Tuning a minibinder against a bacterial DUF4102 domain-containing protein

A glutamate sits on a loop of the target, almost next door to an aspartate, making an acidic spot beside strands that carry leucines and tyrosines. The target is a bacterial DUF4102 domain-containing protein, possibly just one domain of it, and its partner is an 84-residue minibinder. All structures and effects here are computed, and none has been confirmed by experiment.

Target sequence: MPLSDRAIRSAKPKPKPYKISDGEGMFLLVHPNGSKYFRLKYRYAGKERTLALGVFPATTLCDVTDPAGRFSLA

Starting binder sequence: MESFEEILRKFKERNPDAKMRKEGSRISMEWEKGGIHFVFNSSKKRNRLIIVIPSKKMKEGVYVTNEENAARDIDRVIREALSQ

The predicted pose of the binder on its target:
Amino acid sequence: MPLSDRAIRSAKPKPKPYKISDGEGMFLLVHPNGSKYFRLKYRYAGKERTLALGVFPATTLCDVTDPAGRFSLA
Amino acid sequence: MESFEEILRKFKERNPDAKMRKEGSRISMEWEKGGIHFVFNSSKKRNRLIIVIPSKKMKEGVYVTNEENAARDIDRVIREALSQ
Repeated sequence: MPLSDRAIRSAKPKPKPYKISDGEGMFLLVHPNGSKYFRLKYRYAGKERTLALGVFPATTLCDVTDPAGRFSLA
Repeated sequence: MESFEEILRKFKERNPDAKMRKEGSRISMEWEKGGIHFVFNSSKKRNRLIIVIPSKKMKEGVYVTNEENAARDIDRVIREALSQ
């Protein structure tokens, strides 16, 4: 299931950080302290890399999922 | 309307150095032009293609599109990236 605003807001912190996937390498990282980070995992030059997209709620689900009609700043 | 697979396969035909991988409904592709690397990750199941430009740091190099707009958006992203 892709992420929703409700799922993000209701995600509870756990003793270890955990991920909630949105698909195609995009996920929410829920930190034990309750912080929630949007991240993108991708492959580049044979290696896996992770790009920080922003911190919920300052960065919203729409910010990271809107179809691109032009260059977008994350 | 073209599928992600058709769009990316035609792209690879025009750009043979692109490296394409298929895993079920997901297709990924890596390509370099003008010293700029492009990474494409598509999912038919999610109707989503994500374009990453790794040389653009700090989240500026991420673009999201769908099957309906992918051909246009891929071209737009590449043209803008190479215009600098």

In the starting model, binder Arg46 and Arg48 face the target's acidic pair, Asp22 and Glu24. The binder's third, fourth and fifth strands lie against target Leu40, Tyr42, Tyr44, Leu51 and Leu53. Each mutant is built on and compared with the template, meaning the best design so far. Mutations are always in the binder.

With serine in place of Val39, predicted binding stays level. The valine, on the third strand, packs against target Tyr44, whereas the small, polar serine only grazes Tyr42 and Arg43. The binder shifts and finds other contacts with target Arg43 and Glu24, which may offset the loss. The template keeps its valine.

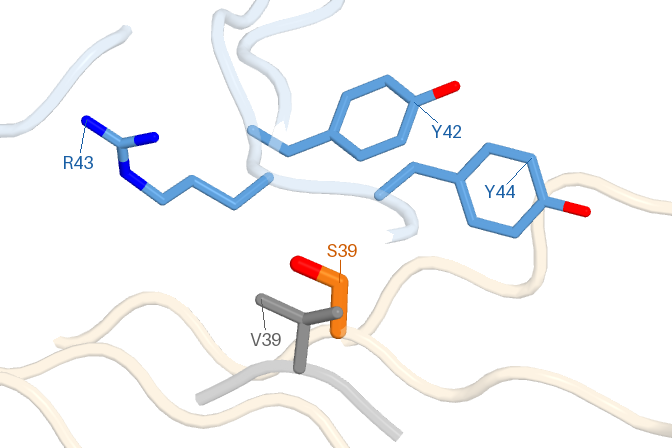
Serine in place of Val39 near target Tyr42, Arg43 and Tyr44, with the old side chain gray, the new one orange and target residues blue. The close-ups each come from a single predicted structure, whose polar contacts are dashed; the discussion ignores those that don't recur across predictions.

For arginine in place of Glu60, the computed binding outlook is likely neutral. This loop glutamate only brushes target residues 72 to 74, and the arginine, in a shifted pose, only brushes Arg70. With so little contact, even a charge reversal seems to matter little, and it is not kept.

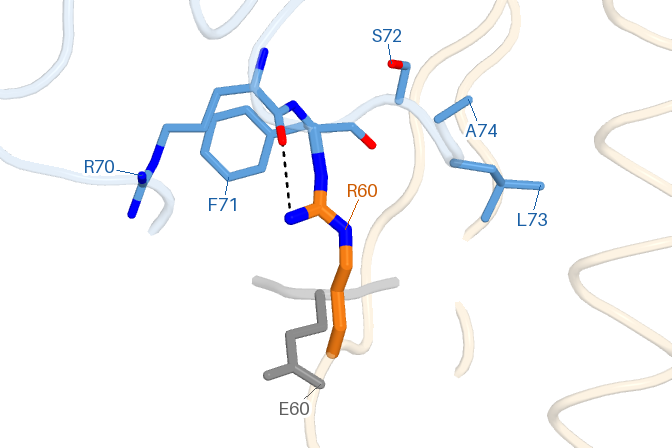
Arginine in place of Glu60, with target residues Arg70 to Ala74.

Aspartate in place of Glu60, together with histidine in place of Ala81, leaves the complex about as stable in the prediction. The aspartate packs against target Leu51, while position 81, on the second helix, has no lasting contact either way. Contacts appear with target Val64 and Pro67, but binder Pro54 leaves Tyr42. The template is unchanged.

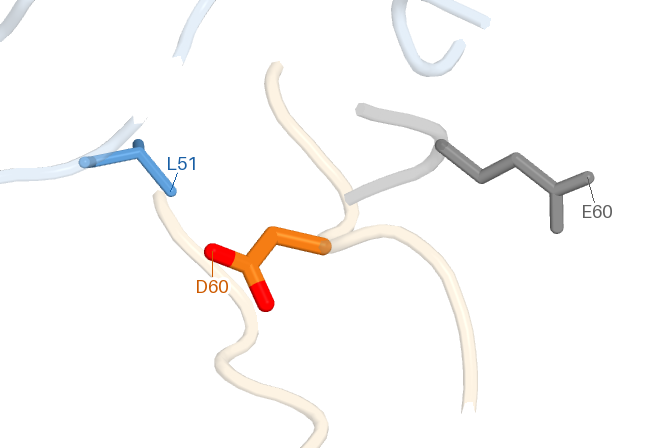
Aspartate in place of Glu60 beside target Leu51, with the old binder laid onto the new pose.

Putting arginine in place of Ile50 greatly boosts predicted affinity. On the fourth strand, the isoleucine packs only against target Leu40. The arginine keeps that contact, reaches Met26 and hydrogen-bonds to the backbone of target Val64. Arginine has a greasy stem and a polar tip, so it can plausibly serve both a hydrophobic surface and the backbone beyond it. Binder Lys59 and Val62 also gain backbone hydrogen bonds, with target Leu53 and Arg70. This mutant becomes the template.

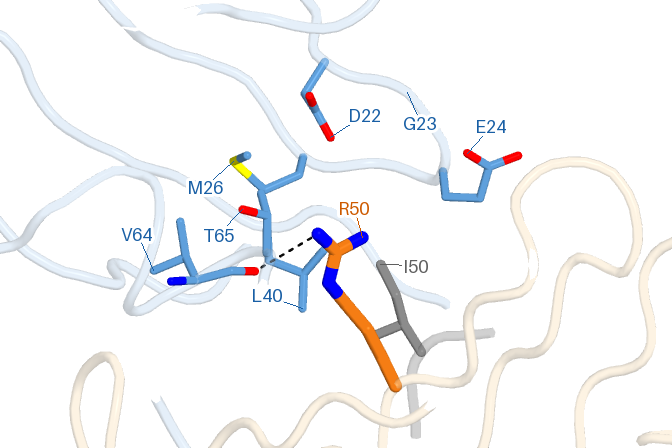
Arginine in place of Ile50, with target Glu24, Met26, Leu40 and Val64.

The mutant with asparagine in place of Tyr63 is judged far worse in predicted binding. The tyrosine, on the fifth strand, packs against target Phe71. With asparagine, the complex cannot be modelled reliably, so there are no new contacts to read. A small amide may be a poor substitute for a broad ring, and the tyrosine stays.

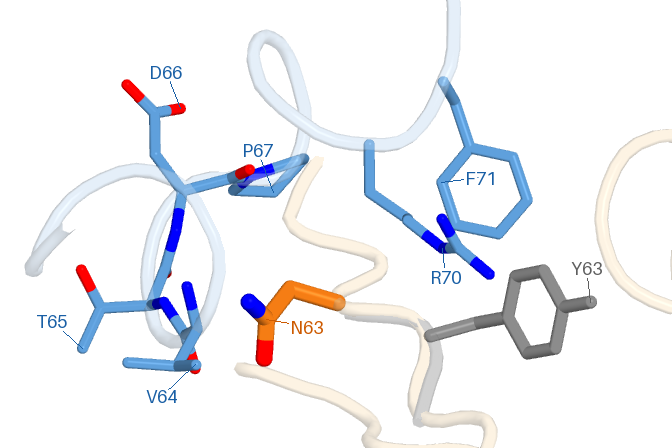
Asparagine in place of Tyr63, laid onto the earlier design's pose, near target Pro67, Arg70 and Phe71.

Given isoleucines in place of both Pro54 and Val64, predicted binding rises. Position 54, on the fourth strand, packs against target Tyr42 before and after, though isoleucine generally suits a strand better than proline. On the fifth strand, binder Val64 rests on target Pro67, whereas the larger isoleucine covers target Val64 through Pro67 and forms a backbone hydrogen bond with Ala68. The pose shifts, giving up contacts with target Leu53. Neither mutation can be credited alone, and both enter the template.

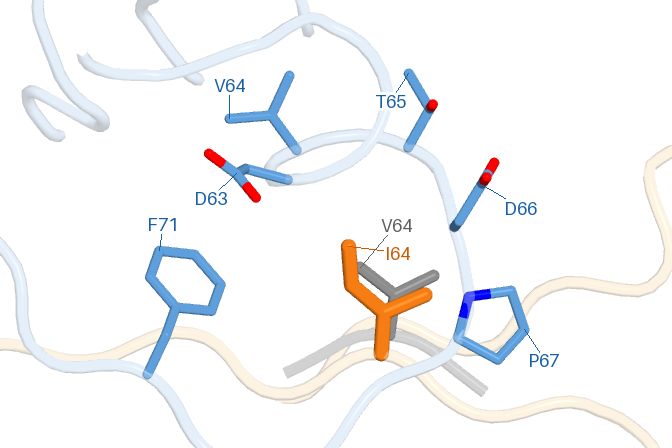
Isoleucine in place of binder Val64, with target Val64, Thr65, Asp66 and Pro67.

For valines in place of both Glu30 and Gly61, the predicted binding outlook is very negative. Glu30, on the second strand, packs against target Tyr44 and hydrogen-bonds to the backbone of Ala45. A short, nonpolar valine does neither and merely skims Arg43. On the fifth strand, the glycine just brushes target Leu51, while its replacement packs against Leu73. The lost glutamate contacts are a plausible cause, but so is added bulk at 61. Both mutations are discarded.

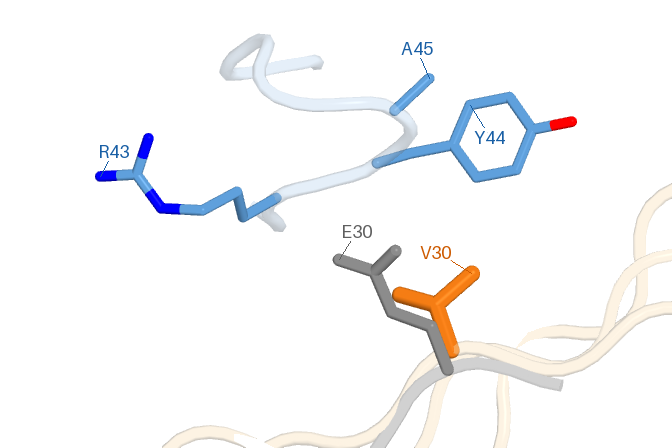
Valine in place of Glu30, with target Arg43, Tyr44 and Ala45.

Tyrosines in place of both Glu30 and Glu60 are predicted to destabilize the complex severely. In the template, Glu30 holds target Tyr44 and Ala45, and Glu60 now packs against Leu51. The mutant yields no trustworthy pose, so we cannot tell which ring is the trouble. Both glutamates remain.

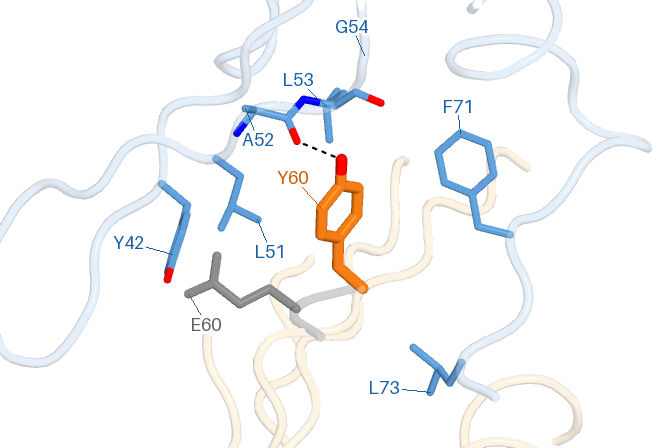
Tyrosine in place of Glu60, with target Tyr42, Leu51, Leu53 and Phe71.

Tyrosine in place of Arg46 compromises predicted affinity. From its loop, the arginine forms salt bridges with target Asp22 and Glu24, packs against Glu24 and hydrogen-bonds to the Asp22 backbone. The uncharged tyrosine keeps only the packing. Binder Arg50 picks up a salt bridge with Glu24, apparently too little to compensate, and Arg46 is retained.

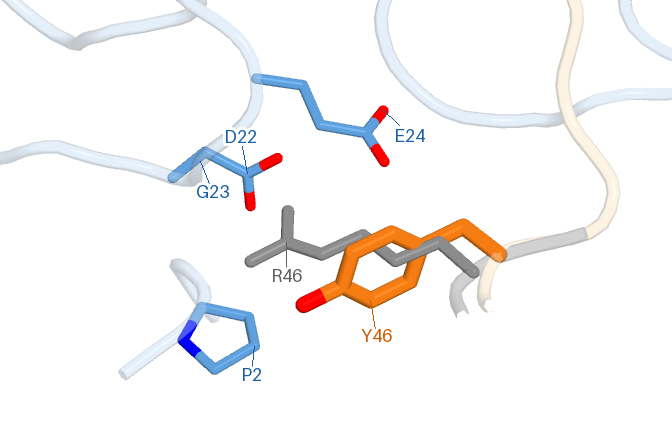
Tyrosine in place of Arg46, with target Pro2, Asp22, Gly23 and Glu24.

The mutant with arginine in place of Lys22 is judged equivalent to the template in predicted binding. Neither side chain at this first-strand position makes lasting contact with the target, and the charge is the same, so little change is to be expected. The lysine stays.

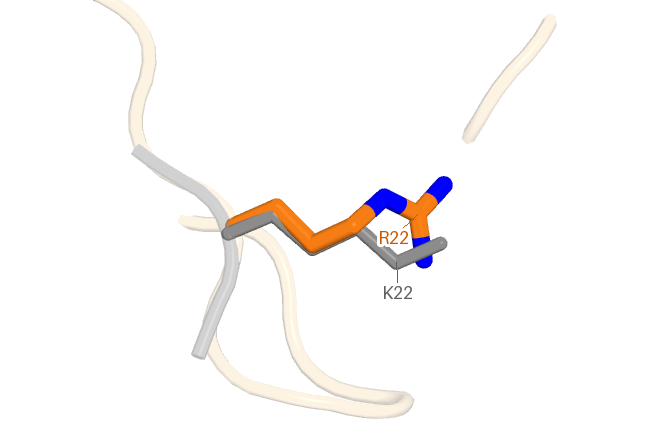
Arginine in place of Lys22, with no target residue close enough to be drawn.

With isoleucine back in place of Arg50, predicted binding drops sharply. Packing on target Leu40 survives, but the Met26 contact and the hydrogen bond to target Val64 disappear. Binder Arg46 and Arg48 also lose their salt bridges with Glu24, and Arg48 its bond to the Thr65 backbone. This suggests that Arg50 helps position its neighbors, and the template keeps it.

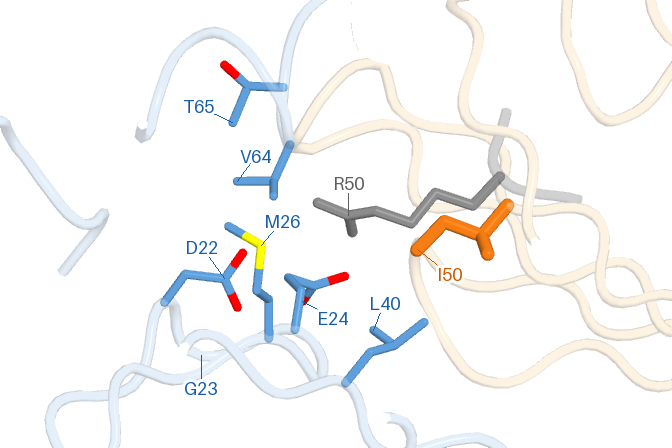
Isoleucine in place of Arg50, with target Glu24, Met26, Leu40 and Val64.

For glutamine in place of Arg48 with alanine in place of Glu80, the predicted binding outlook is strongly negative. Arg48, on the fourth strand, forms salt bridges with target Asp22 and Glu24 and bonds to the Thr65 backbone. Glutamine bonds to the target Val64 backbone and packs against Thr65, but has no charge to offer. The pose shifts and binder Arg46 loses Glu24 too. Glu80, on the second helix, only grazes target Arg70, and alanine has no steady contact. Position 48 is thus the likelier cause, though not isolated, and neither mutation is kept.

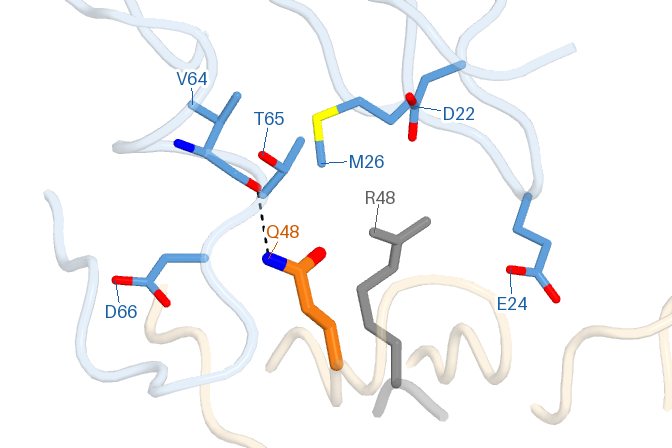
Glutamine in place of Arg48, with target Asp22, Glu24, Val64 and Thr65.

Lysine in place of Ser43, combined with tyrosine in place of Arg46, strongly destabilizes the modelled complex. The serine, on the third strand, hydrogen-bonds to target Glu24, which Arg46 also grips. No dependable pose emerges for the mutant. Since the tyrosine alone costs less, the lysine probably adds to the damage, perhaps by crowding, even though its charge looks suitable. The template stands.

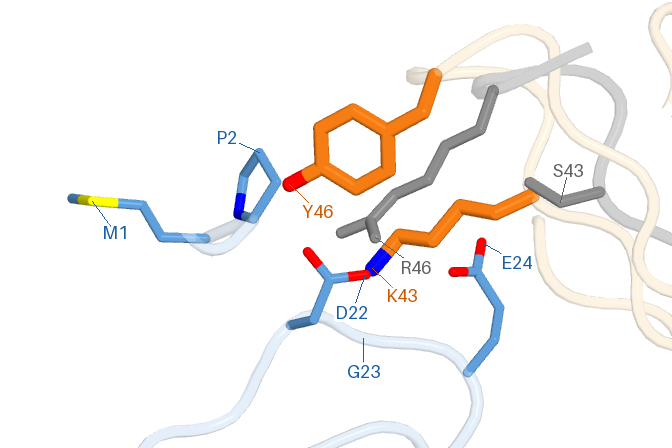
Lysine in place of Ser43 and tyrosine in place of Arg46, near target Pro2, Asp22 and Glu24.

Tyrosine in place of Arg50 lowers predicted affinity. Like arginine, it packs against target Leu40 and hydrogen-bonds to the target Val64 backbone, which may explain why it costs less than isoleucine. Yet it misses Met26, and binder Arg46 and Arg48 again lose their salt bridges with Glu24. Reach and a polar tip seem to supply only part of what arginine offers, so Arg50 remains.

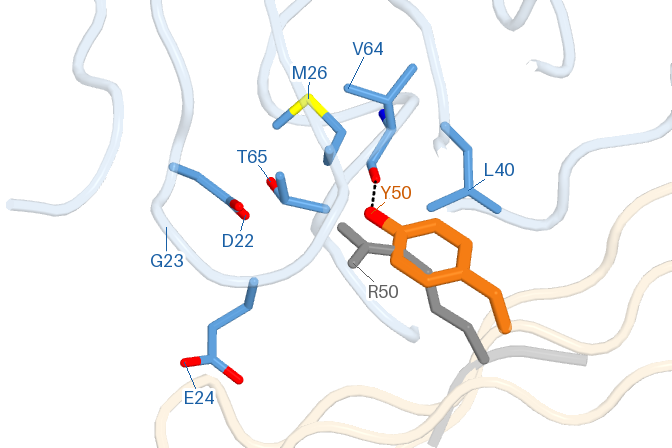
Tyrosine in place of Arg50, with target Glu24, Met26, Leu40 and Val64.

The mutant with glutamine in place of Glu30 and methionine in place of Arg48 is judged a far weaker binder in the prediction. The glutamine bonds to the backbone of target Arg43 instead of holding Tyr44 and Ala45. The methionine, long but uncharged, forfeits both salt bridges and the Thr65 hydrogen bond, only skimming Thr65 and Pro67. Two polar anchors change together, so their shares are unknown. Neither mutation goes forward.

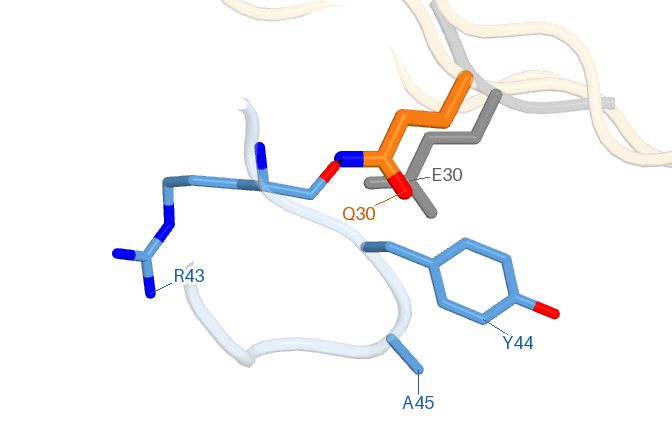
Glutamine in place of Glu30, with target Arg43, Tyr44 and Ala45.

Given phenylalanine in place of Tyr63, predicted binding holds level. The tyrosine now packs against target Ala68 and Arg70, and phenylalanine keeps the Arg70 contact. Taken with the asparagine mutant, this suggests that the ring matters and the hydroxyl is dispensable. With no gain, the template keeps tyrosine.

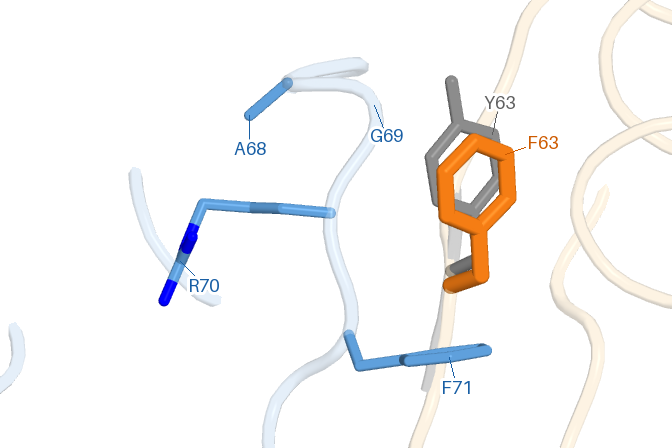
Phenylalanine in place of Tyr63, with target Ala68, Gly69, Arg70 and Phe71.

For leucine in place of Asn41, the computed binding outlook is likely positive. The asparagine, on the third strand, hardly reaches target Tyr42, while the leucine packs against it. A nonpolar side chain of similar size is a natural partner for an aromatic ring, and this added packing probably explains the gain. Leu41 joins the template.

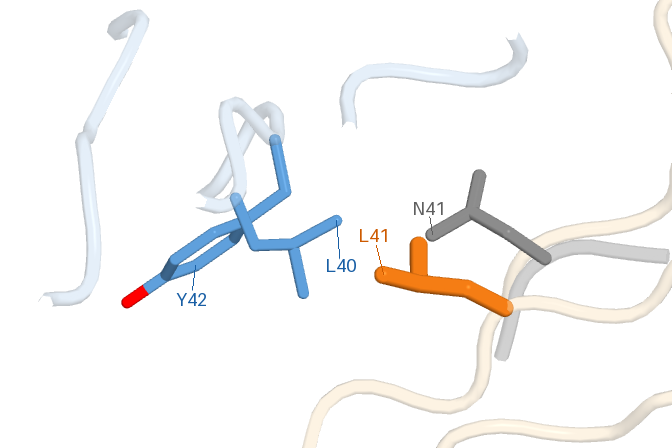
Leucine in place of Asn41, with target Leu40 and Tyr42.

Tyrosine in place of Arg46, now on the Leu41 template, is predicted to destabilize the complex. As before, the ring packs against target Glu24 but gives up both salt bridges and the bond to the Asp22 backbone. Better packing elsewhere does not appear to remove the preference for arginine, which stays.

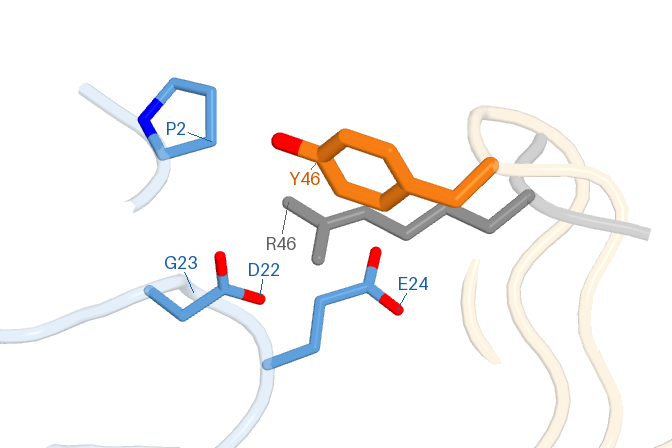
Tyrosine in place of Arg46 on the Leu41 template, near target Asp22 and Glu24.

Proline in place of Arg48, with asparagine in place of Arg76, badly compromises predicted affinity. Arg48 ties target Glu24 to the Thr65 backbone, whereas proline makes no lasting contact and may distort the strand. Binder Arg46 also loses its Asp22 backbone bond and its packing on Glu24. On the second helix, Arg76 lies near the like charge of target Arg70, and asparagine has no steady contact. Any relief of that repulsion is hidden in the overall loss, and the pair is discarded.

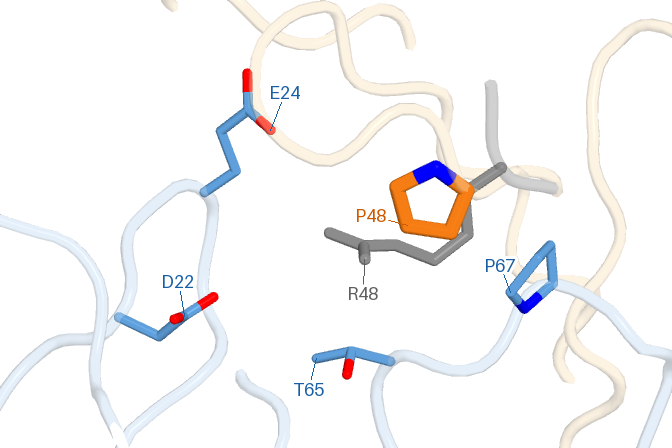
Proline in place of Arg48, with target Asp22, Glu24, Thr65 and Pro67.

The best design overall is therefore the template carrying Leu41, Arg50, Ile54 and Ile64. Its predicted binding is far better than that of the starting binder, and its interface is modelled with confidence.

Final binder sequence: MESFEEILRKFKERNPDAKMRKEGSRISMEWEKGGIHFVFLSSKKRNRLRIVIISKKMKEGVYITNEENAARDIDRVIREALSQ

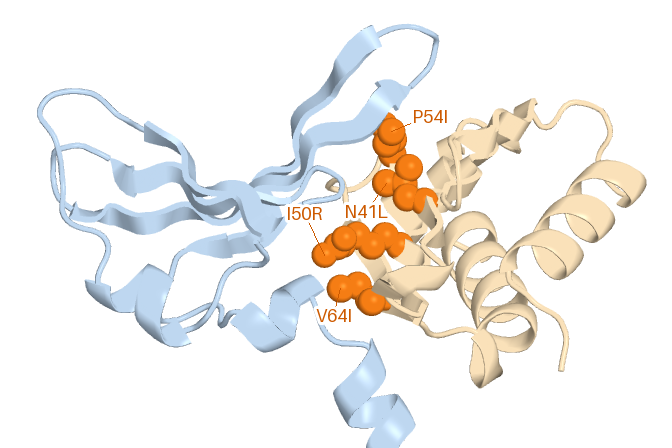
The whole final complex, with the target pale blue, the binder pale orange and the side chains that differ from the start as orange spheres.

For this target, the predictions favor arginines at binder positions 46 and 48 facing the acidic Asp22 and Glu24, with a small serine at 43 beside them. They favor another arginine at 50, lying across target Leu40 to reach the Val64 backbone. Target Tyr42 is best served by nonpolar packing, from leucine at binder position 41 alongside Val52 and Ile54. On the fifth strand, the preference is for an aromatic ring at 63 and isoleucine at 64, though the two isoleucines are only tested together. Glutamate at 30, against target Tyr44 and Ala45, looks worth keeping, with the caveat that it is never mutated alone.

The predictions argue against uncharged replacements for the three arginines, although the evidence at 48 comes only from double mutants, and against a small polar residue at 63. Lysine at 43 is also suspect. The swaps tried at binder positions 22 and 39, and arginine or aspartate at 60, offer no predicted gain.